# Design review: a minibinder against an mRNA interferase from Bacillota

Target sequence: MRNIKKDFYKGEVYRGDIFYADLGDVKTKIGSVQGGIRPVVVIQNDIGNRYGETFVVTSVTSQPKRKMPVHTKIQKECLEKPSTILLEQIATISRYQIREKIGKLSCSEIEELNLALGISVGLI

Starting binder sequence: SREAAIREQLRLARRALSNLEQQAIDDGPYDLGDEEDAAEYREFQGYVRYFRRGIRSLERELAAVLA

Co-folded model of the target and the binder:
């Protein structure tokens, strides 16, 4: 238990970074909401990332899914399988939930993420 | 400007609709006998209607601004 603070990622966090993060107990999640230690993408702005105590992220899954407008697909070497970013599964996490940085999105992947995010939160 | 904002919203909505239509072609037909597929199909149709209505509304708004 006391090792939680020693096991977290201590480096810099930028929008579009891909991390493994602890999203909490899977059995406390409702429906298709992702839990456990999972890949996430940071969607928070970089001022918040640098100065804030929490991060806004969205879940990544390798389960086959039909792409909806609130999803975007990625294929990255840091992920074993083609994956889908779920812009409807947004979470606020603390730095102590961030485990390992495994990659980052390209500029074109950020553009698609921004579109899916805007749709998900009703800006589009 | 208001015109620029409307044009950017149109660009995004049209891209979203185009992506959605292309994805439906790529994934193939829904199996409406499968409950999960049927639910996904209803959601897909909802997005198509939403974007089409939104685009028409934005087009009218743009025309009014340019008049």
């Amino acid at each position: 238990m006391r090792n939680i603070k020693k096991d977290f990622y201590k480096g810099e966090v930028y929008r579009g970074d891909i991390f493994y993060a602890d999203l909490g107990d899977v059995k406390t999640k409702i429906g298709s909401v992702q839990g456990g230690i999972r890949p996430v993408v940071v969607i928070q702005n970089d001022i918040g990332n640098r100065y804030g105590e929490t991060f806004v992220v969205t879940s990544v899954t390798s389960q086959p899914k039909r792409k909806m407008p609130v999803h975007t697909k990625i294929q990255k070497e840091c992920l074993e399988k083609p994956s889908t970013i779920l812009l409807e599964q947004i979470a606020t996490i603390s730095r102590y939930q961030i485990r390992e940085k495994i990659g980052k999105l390209s500029c074109s992947e950020i553009e698609e993420l921004n579109l899916a995010l805007g749709i998900s939160v009703g800006l589009i | 400007s208001r015109e620029a904002a409307i044009r950017e919203q149109l660009r995004l909505a049209r891209r979203a609709l185009s992506n959605l239509e292309q994805q439906a072609i790529d994934d193939g037909p829904y199996d409406l006998g499968d409950e999960e597929d049927a639910a996904e199909y209803r959601e897909f149709q909802g997005y198509v209607r939403y974007f089409r209505r939104g685009i028409r509304s934005l087009e009218r708004e743009l025309a009014a601004v340019l008049a």

All structures and effects reported here were computed predictions, not measurements.

## 1. Position 16

The first trial replaced A with Y at binder position 16, in helix 1, where the alanine had rested against target L115. Against the starting design, the initial reference, the variant was at a large disadvantage in predicted binding. It could not be placed reliably on the target, possibly because the site had no room for a ring, and it was dropped.

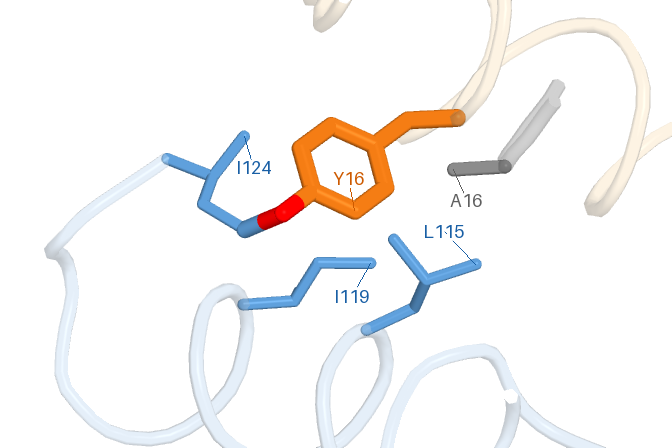
A to Y at position 16, with the old side chain in gray, the new one in orange, and target L115, I119 and I124 in blue. Dashes in these pictures mark polar contacts in a single prediction; the discussion ignores those that don't recur across predictions.

## 2. Position 27

The replacement was D to N at position 27, at the end of helix 1, where the aspartate had only grazed target R66 and K67. With it in place, the target was predicted to be engaged far better, and the variant became the reference.

Binder N27 packed against both residues and formed backbone hydrogen bonds with them. Binder Q23 gained a hydrogen bond to the target M68 backbone, while binder F44 and Y47 reached target M68 and I119, respectively. A neutral amide probably settled against this loop more readily than a carboxylate, which is costly to strip of water.

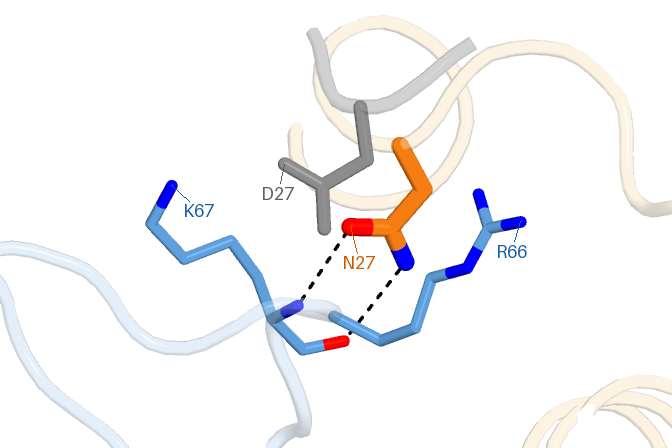
D to N at position 27 beside target R66 and K67, with the old binder laid onto the new pose.

## 3. Positions 23 and 40

This trial paired Q to A at position 23 with E to D at position 40, in helix 2. Both old residues had touched target M68, and the glutamine also K67. The pair helped predicted binding and was carried forward.

Binder A23 kept target K67 but lost M68, which binder D40 still touched. No contact was gained, so the contacts did not explain the improvement.

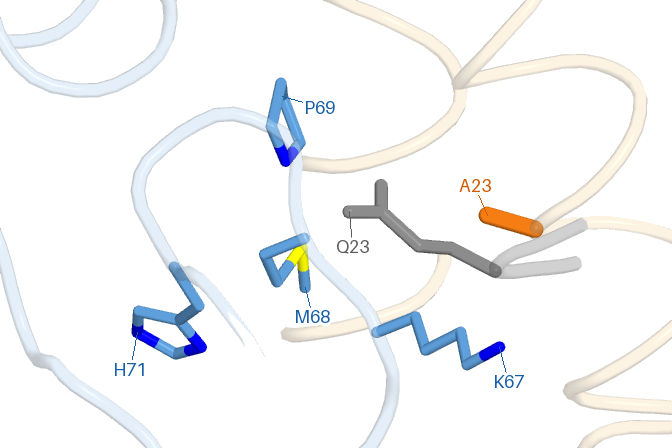
Q to A at position 23, with target K67, M68, P69 and H71.

## 4. Position 15

One replacement was made in helix 1: R to L at position 15, where the arginine had formed a salt bridge with target E112 and leaned on L115. The outcome for predicted binding was essentially no change, and the reference stayed. Leucine kept only the L115 contact, suggesting that the salt bridge added little.

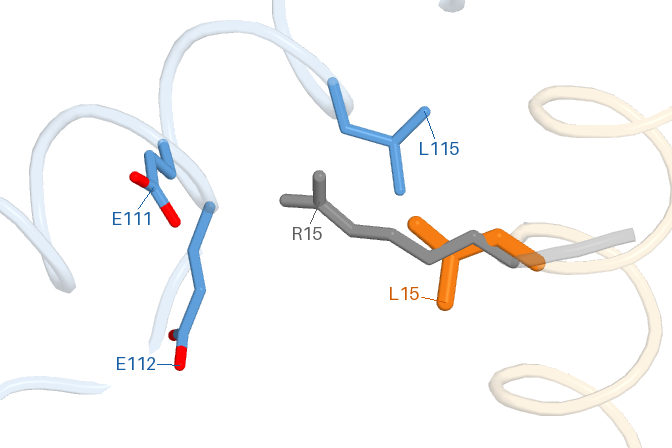
R to L at position 15, with target E111, E112 and L115.

## 5. Positions 20, 23 and 29

The replacements were L to A at position 20, A to Q at position 23 and P to E at position 29, in the binder's loop. The old residues had contacted target P69, K67 and R66, respectively. The predicted binding verdict was favorable, and this variant became the reference.

Binder A20 largely withdrew from target P69, Q23 regained its bond to the target M68 backbone, and E29 kept the backbone bond to target R66. Binder F44 now reached target P69, and binder Y47 added target M68 and V70. The smaller residue at 20 may have let these rings approach, though no trial isolated it.

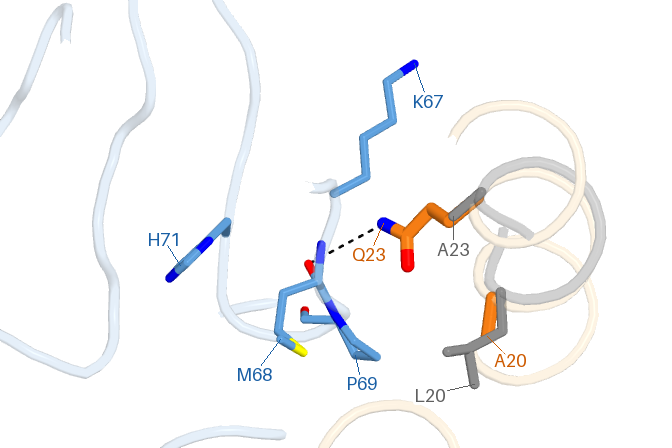
A to Q at position 23 and L to A at position 20, with target K67, M68, P69 and H71.

## 6. Positions 27, 44 and 50

This trial combined N to D at position 27, F to Q at position 44 and Y to R at position 50. On the target, the asparagine had held R66 and K67, the phenylalanine M68 and P69, and the tyrosine I124. In predicted binding, the advantage went to the reference by a wide margin.

Binder D27 had only a salt bridge to target R66, Q44 hardly reached the target, and R50 bonded to the target I124 backbone without packing there. Lost nonpolar contact probably compounded the removal of the amide.

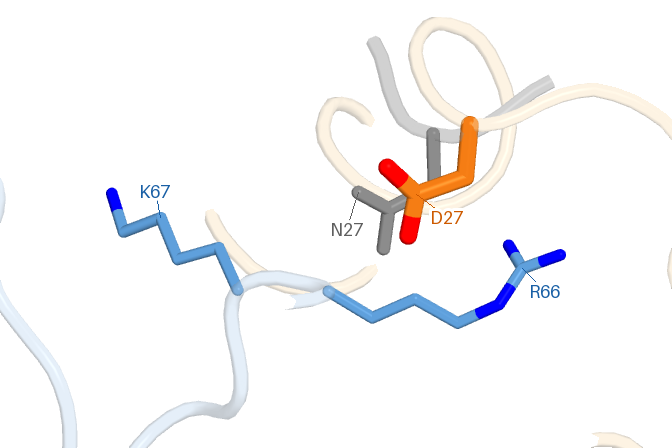
N to D at position 27, with target R66 and K67.

## 7. Positions 27, 47 and 50

Here N to D at position 27 accompanied Y to N at position 47 and Y to I at position 50. Binder Y47 had spanned target M68, P69, V70 and I119, while the other two had held target R66, K67 and I124. With these replacements, modelled engagement was far worse than for the reference. No dependable pose emerged, so the loss of aromatic packing was only a plausible contributor.

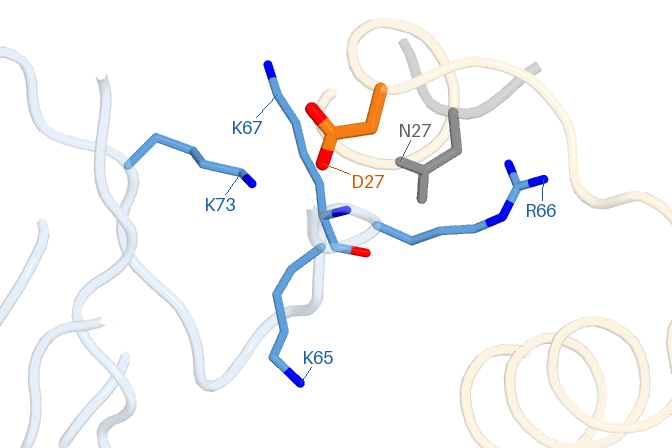
N to D at position 27 near target K65, R66, K67 and K73, with the variant laid onto the earlier design's pose.

## 8. Positions 13, 27 and 28

Next came A to W at position 13, N to W at position 27 and G to N at position 28. The alanine had skimmed target I124, the asparagine had held R66 and K67, and the glycine had lacked a lasting contact. The set badly hurt predicted binding and was discarded.

Binder W13 met target I124 as binder L12 lost it, and N28 found no partner. Binder W27 still bonded to the target K67 backbone, but it and E29 lost their backbone bonds to target R66. The bulky rings may have shifted the fit.

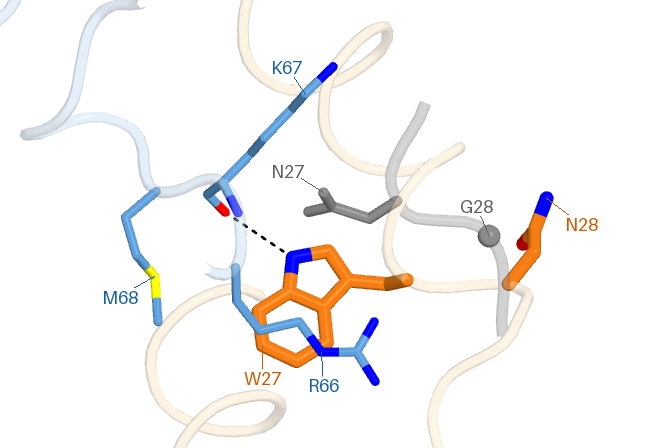
N to W at position 27 and G to N at position 28, with target R66, K67 and M68.

## 9. Positions 27, 30 and 44

The binder received N to D at position 27, Y to F at position 30 and F to Y at position 44. The first two sites had lain against target R66, and the third against M68 and P69. The outcome for predicted binding was a decline, so the reference stayed.

Binder D27 kept the bond to the target K67 backbone and paired with target K73, while F30 remained on target R66. Binder Y44, however, only brushed target M68. Its hydroxyl may have suited that nonpolar patch poorly, although the aspartate could also have explained the decline.

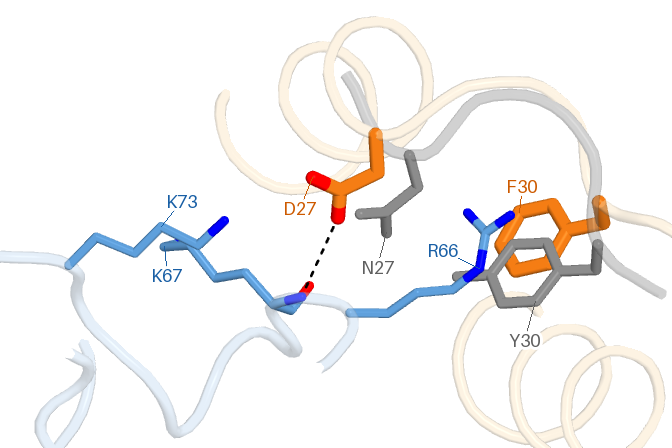
N to D at position 27 and Y to F at position 30, with target R66, K67 and K73.

## 10. Positions 15, 20 and 51

The replacements were R to K at position 15, A to L at position 20 and F to D at position 51. The arginine had contacted target E111, E112 and L115, the alanine had grazed P69, and the phenylalanine had covered P69 and I119. The computed binding verdict was strongly unfavorable relative to the reference.

Binder K15 kept only target L115, binder L20 returned to target P69, and D51 made no stable contact. Binder Y47 and Y50 also lost contacts. Placing a charge at a hydrophobic site was a likely cause, though it was not tested alone.

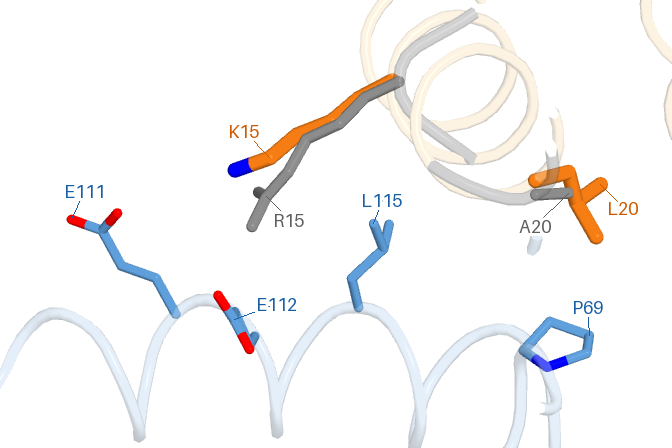
R to K at position 15 and A to L at position 20, with target P69, E111, E112 and L115.

## 11. Position 27

The sole replacement was N to E at position 27, where the asparagine had hydrogen-bonded with target R66 and K67. Compared on predicted binding, the reference had the advantage.

Glutamate added a salt bridge to target R66 but lost the bond to the K67 backbone, and binder R15, Q23 and D26 also gave up contacts. Close fit apparently mattered more here than complementing the loop's positive charge.

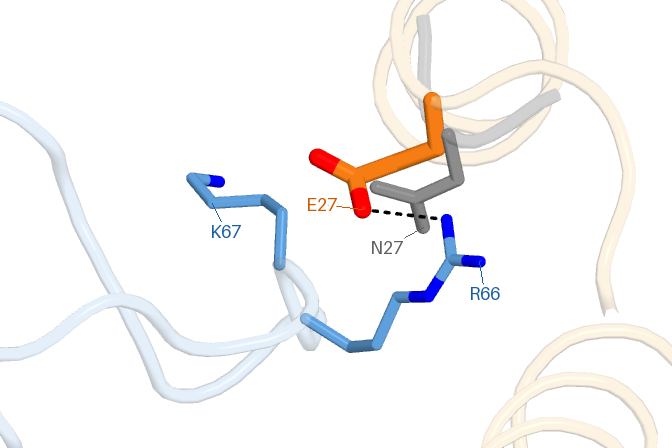
N to E at position 27, with target R66 and K67.

## 12. Positions 23, 29 and 44

This trial joined Q to Y at position 23, E to V at position 29 and F to L at position 44. The glutamine had contacted target K67 and M68, the glutamate R66, and the phenylalanine M68 and P69. With these in place, the target was predicted to be engaged less well than by the reference.

Binder Y23 packed along target K67 to P69 without the glutamine's hydrogen bond, while V29 and L44 kept their predecessors' contacts. Binder R15 lost its bond to target E111. None of this clearly explained the decline.

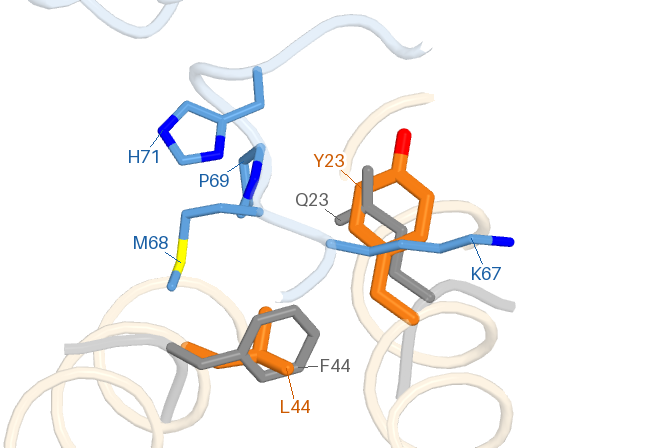
Q to Y at position 23 and F to L at position 44, with target K67, M68, P69 and H71.

## 13. Positions 23, 31 and 37

Next were Q to I at position 23, D to A at position 31 and D to L at position 37. Binder Q23 had contacted target K67 and M68, while binder D31 had skirted target R66 and binder D37 had formed a salt bridge with it. The combination hurt predicted binding severely and was rejected.

The variant had no reliable placement. Removing acidic residues near target R66 may have contributed, but there were no trustworthy contacts to check.

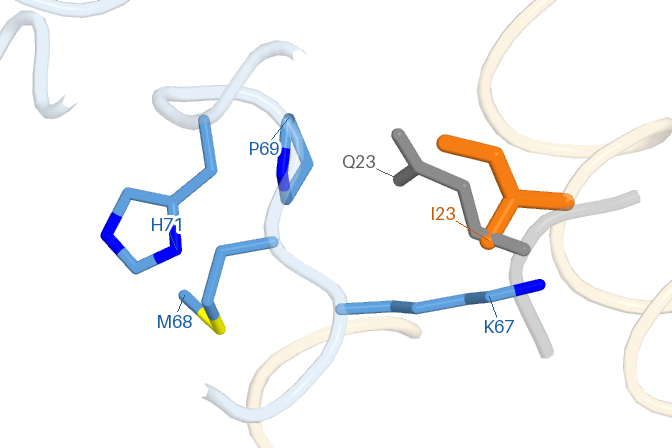
Q to I at position 23, with target K67, M68, P69 and H71.

## 14. Positions 27 and 31

Two replacements were made: N to D at position 27, which had held target R66 and K67, and D to W at position 31, at the fringe of R66. The outcome for predicted binding was a steep decline from the reference.

Binder D27 scarcely reached target K67, W31 found no steady partner, and binder D26 lost its packing and salt bridge with target K67. Given trial 2, the aspartate alone could have accounted for much of this.

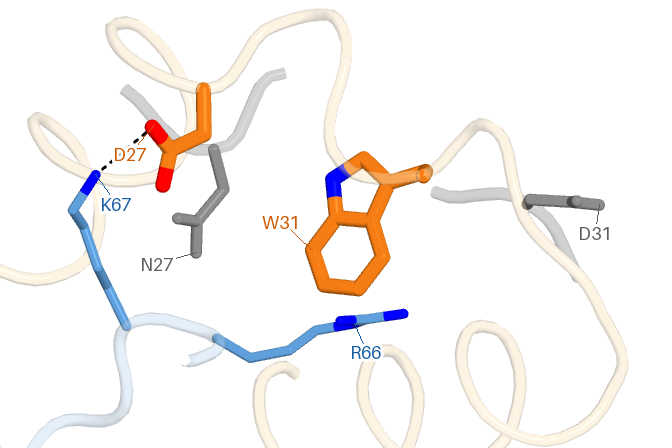
N to D at position 27 and D to W at position 31, with target R66 and K67.

## 15. Positions 15, 23 and 30

The replacements were R to H at position 15, Q to F at position 23 and Y to R at position 30. The arginine had met target E111, E112 and L115, the glutamine K67 and M68, and the tyrosine R66. The verdict on predicted binding was very unfavorable, and none was kept.

Binder H15 still reached target E112 and L115, and F23 lay along target K67 to P69. Binder R30 had no lasting contact, and N27 and E29 lost their backbone bonds to target R66. Repulsion between the arginines was one possible reason.

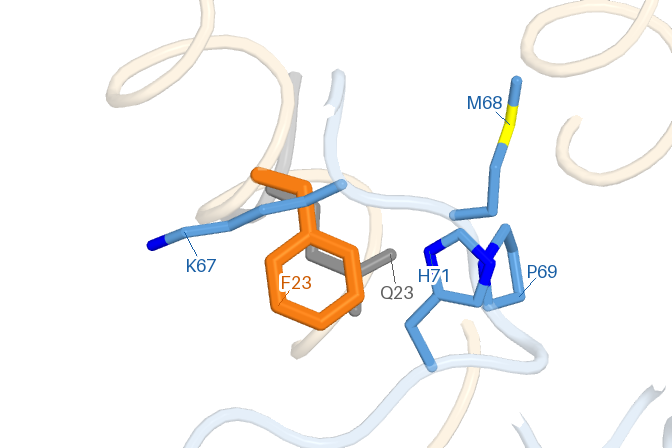
Q to F at position 23, with target K67, M68, P69 and H71.

## 16. Position 29

This trial tested E to D at position 29, whose backbone had bonded to target R66. Against the reference, predicted binding was about a tie, and the glutamate stayed. Aspartate made the same bond, which presumably depended little on side-chain length.

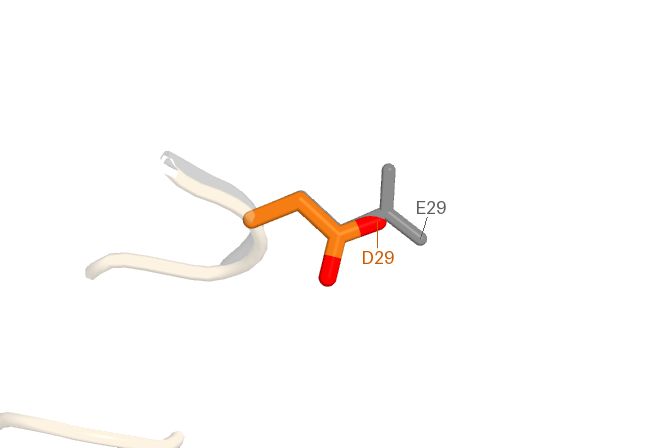
E to D at position 29, with no target residue close enough to be drawn.

## 17. Position 51

The replacement was F to Y at position 51, in helix 2, where the ring had sat against target P69 and I119. With tyrosine in place, modelled engagement was worse than for the reference.

Binder Y51 left those residues to pack and hydrogen-bond with target I124, which binder L12 and Y50 no longer contacted. The hydroxyl probably needed a polar partner and drew the ring away from its hydrophobic site.

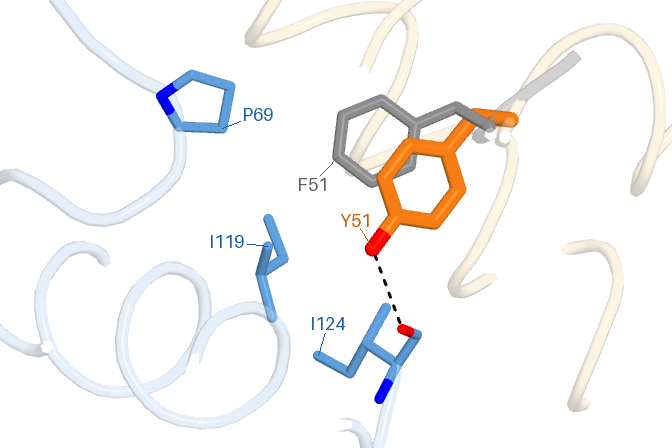
F to Y at position 51, with target P69, I119 and I124.

## 18. Position 23

Here the replacement was Q to D at position 23, where the glutamine had touched target K67 and bonded to the M68 backbone. It made no appreciable difference to predicted binding and was not adopted. Aspartate kept only the K67 contact, suggesting that the hydrogen bond was dispensable.

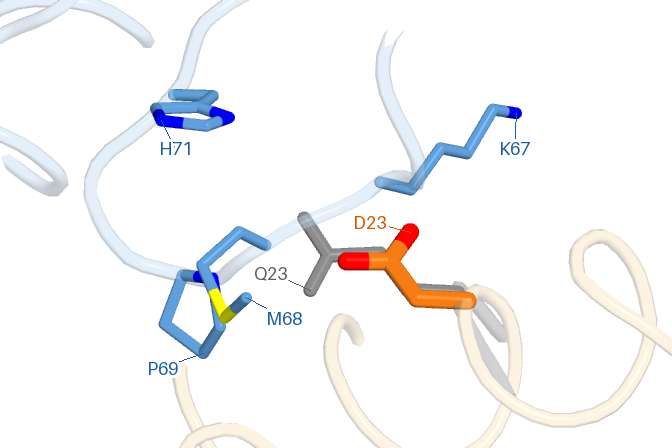
Q to D at position 23, with target K67, M68, P69 and H71.

## The best design

The trial 5 variant was the best overall, with predicted binding far better than the start. It carried L to A at position 20, D to N at position 27, P to E at position 29 and E to D at position 40.

Final binder sequence: SREAAIREQLRLARRALSNAEQQAIDNGEYDLGDEEDAADYREFQGYVRYFRRGIRSLERELAAVLA

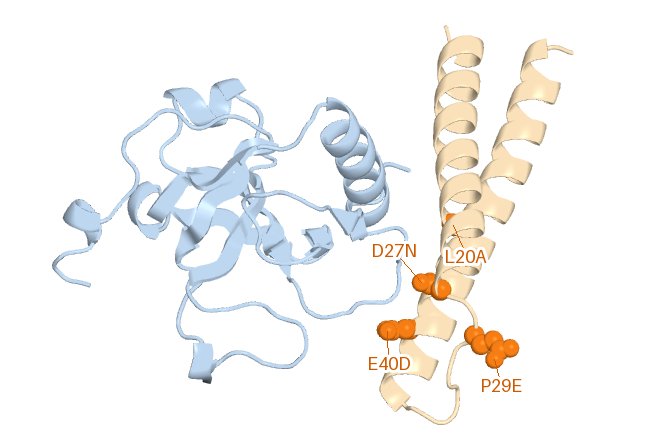
The whole final complex, with the target in pale blue, the binder in pale orange and side chains that differ from the start as orange spheres.

## What the predictions favored

The clearest preference was for asparagine at binder position 27, a compact, neutral amide against target R66 and K67. Binder Y30 and D37 flanked target R66 with a ring and an acid, and binder D26 paired with target K67, although none was tested alone.

The predictions also favored aromatic residues along helix 2: binder F44, Y47 and F51 over target M68, P69, V70 and I119, and binder Y50 against target I124. Only the preference for phenylalanine over tyrosine at 51 was isolated. Alanine suited position 16 and possibly 20, while positions 15, 23 and 29 each tolerated a replacement.

The single replacements to avoid were an acid at 27 and tyrosine at 16 or 51. On the weaker evidence of combined replacements, the predictions also argued against tryptophan at 27, arginine at 30, removing the acid at 37, and trading the helix 2 rings for polar or charged side chains.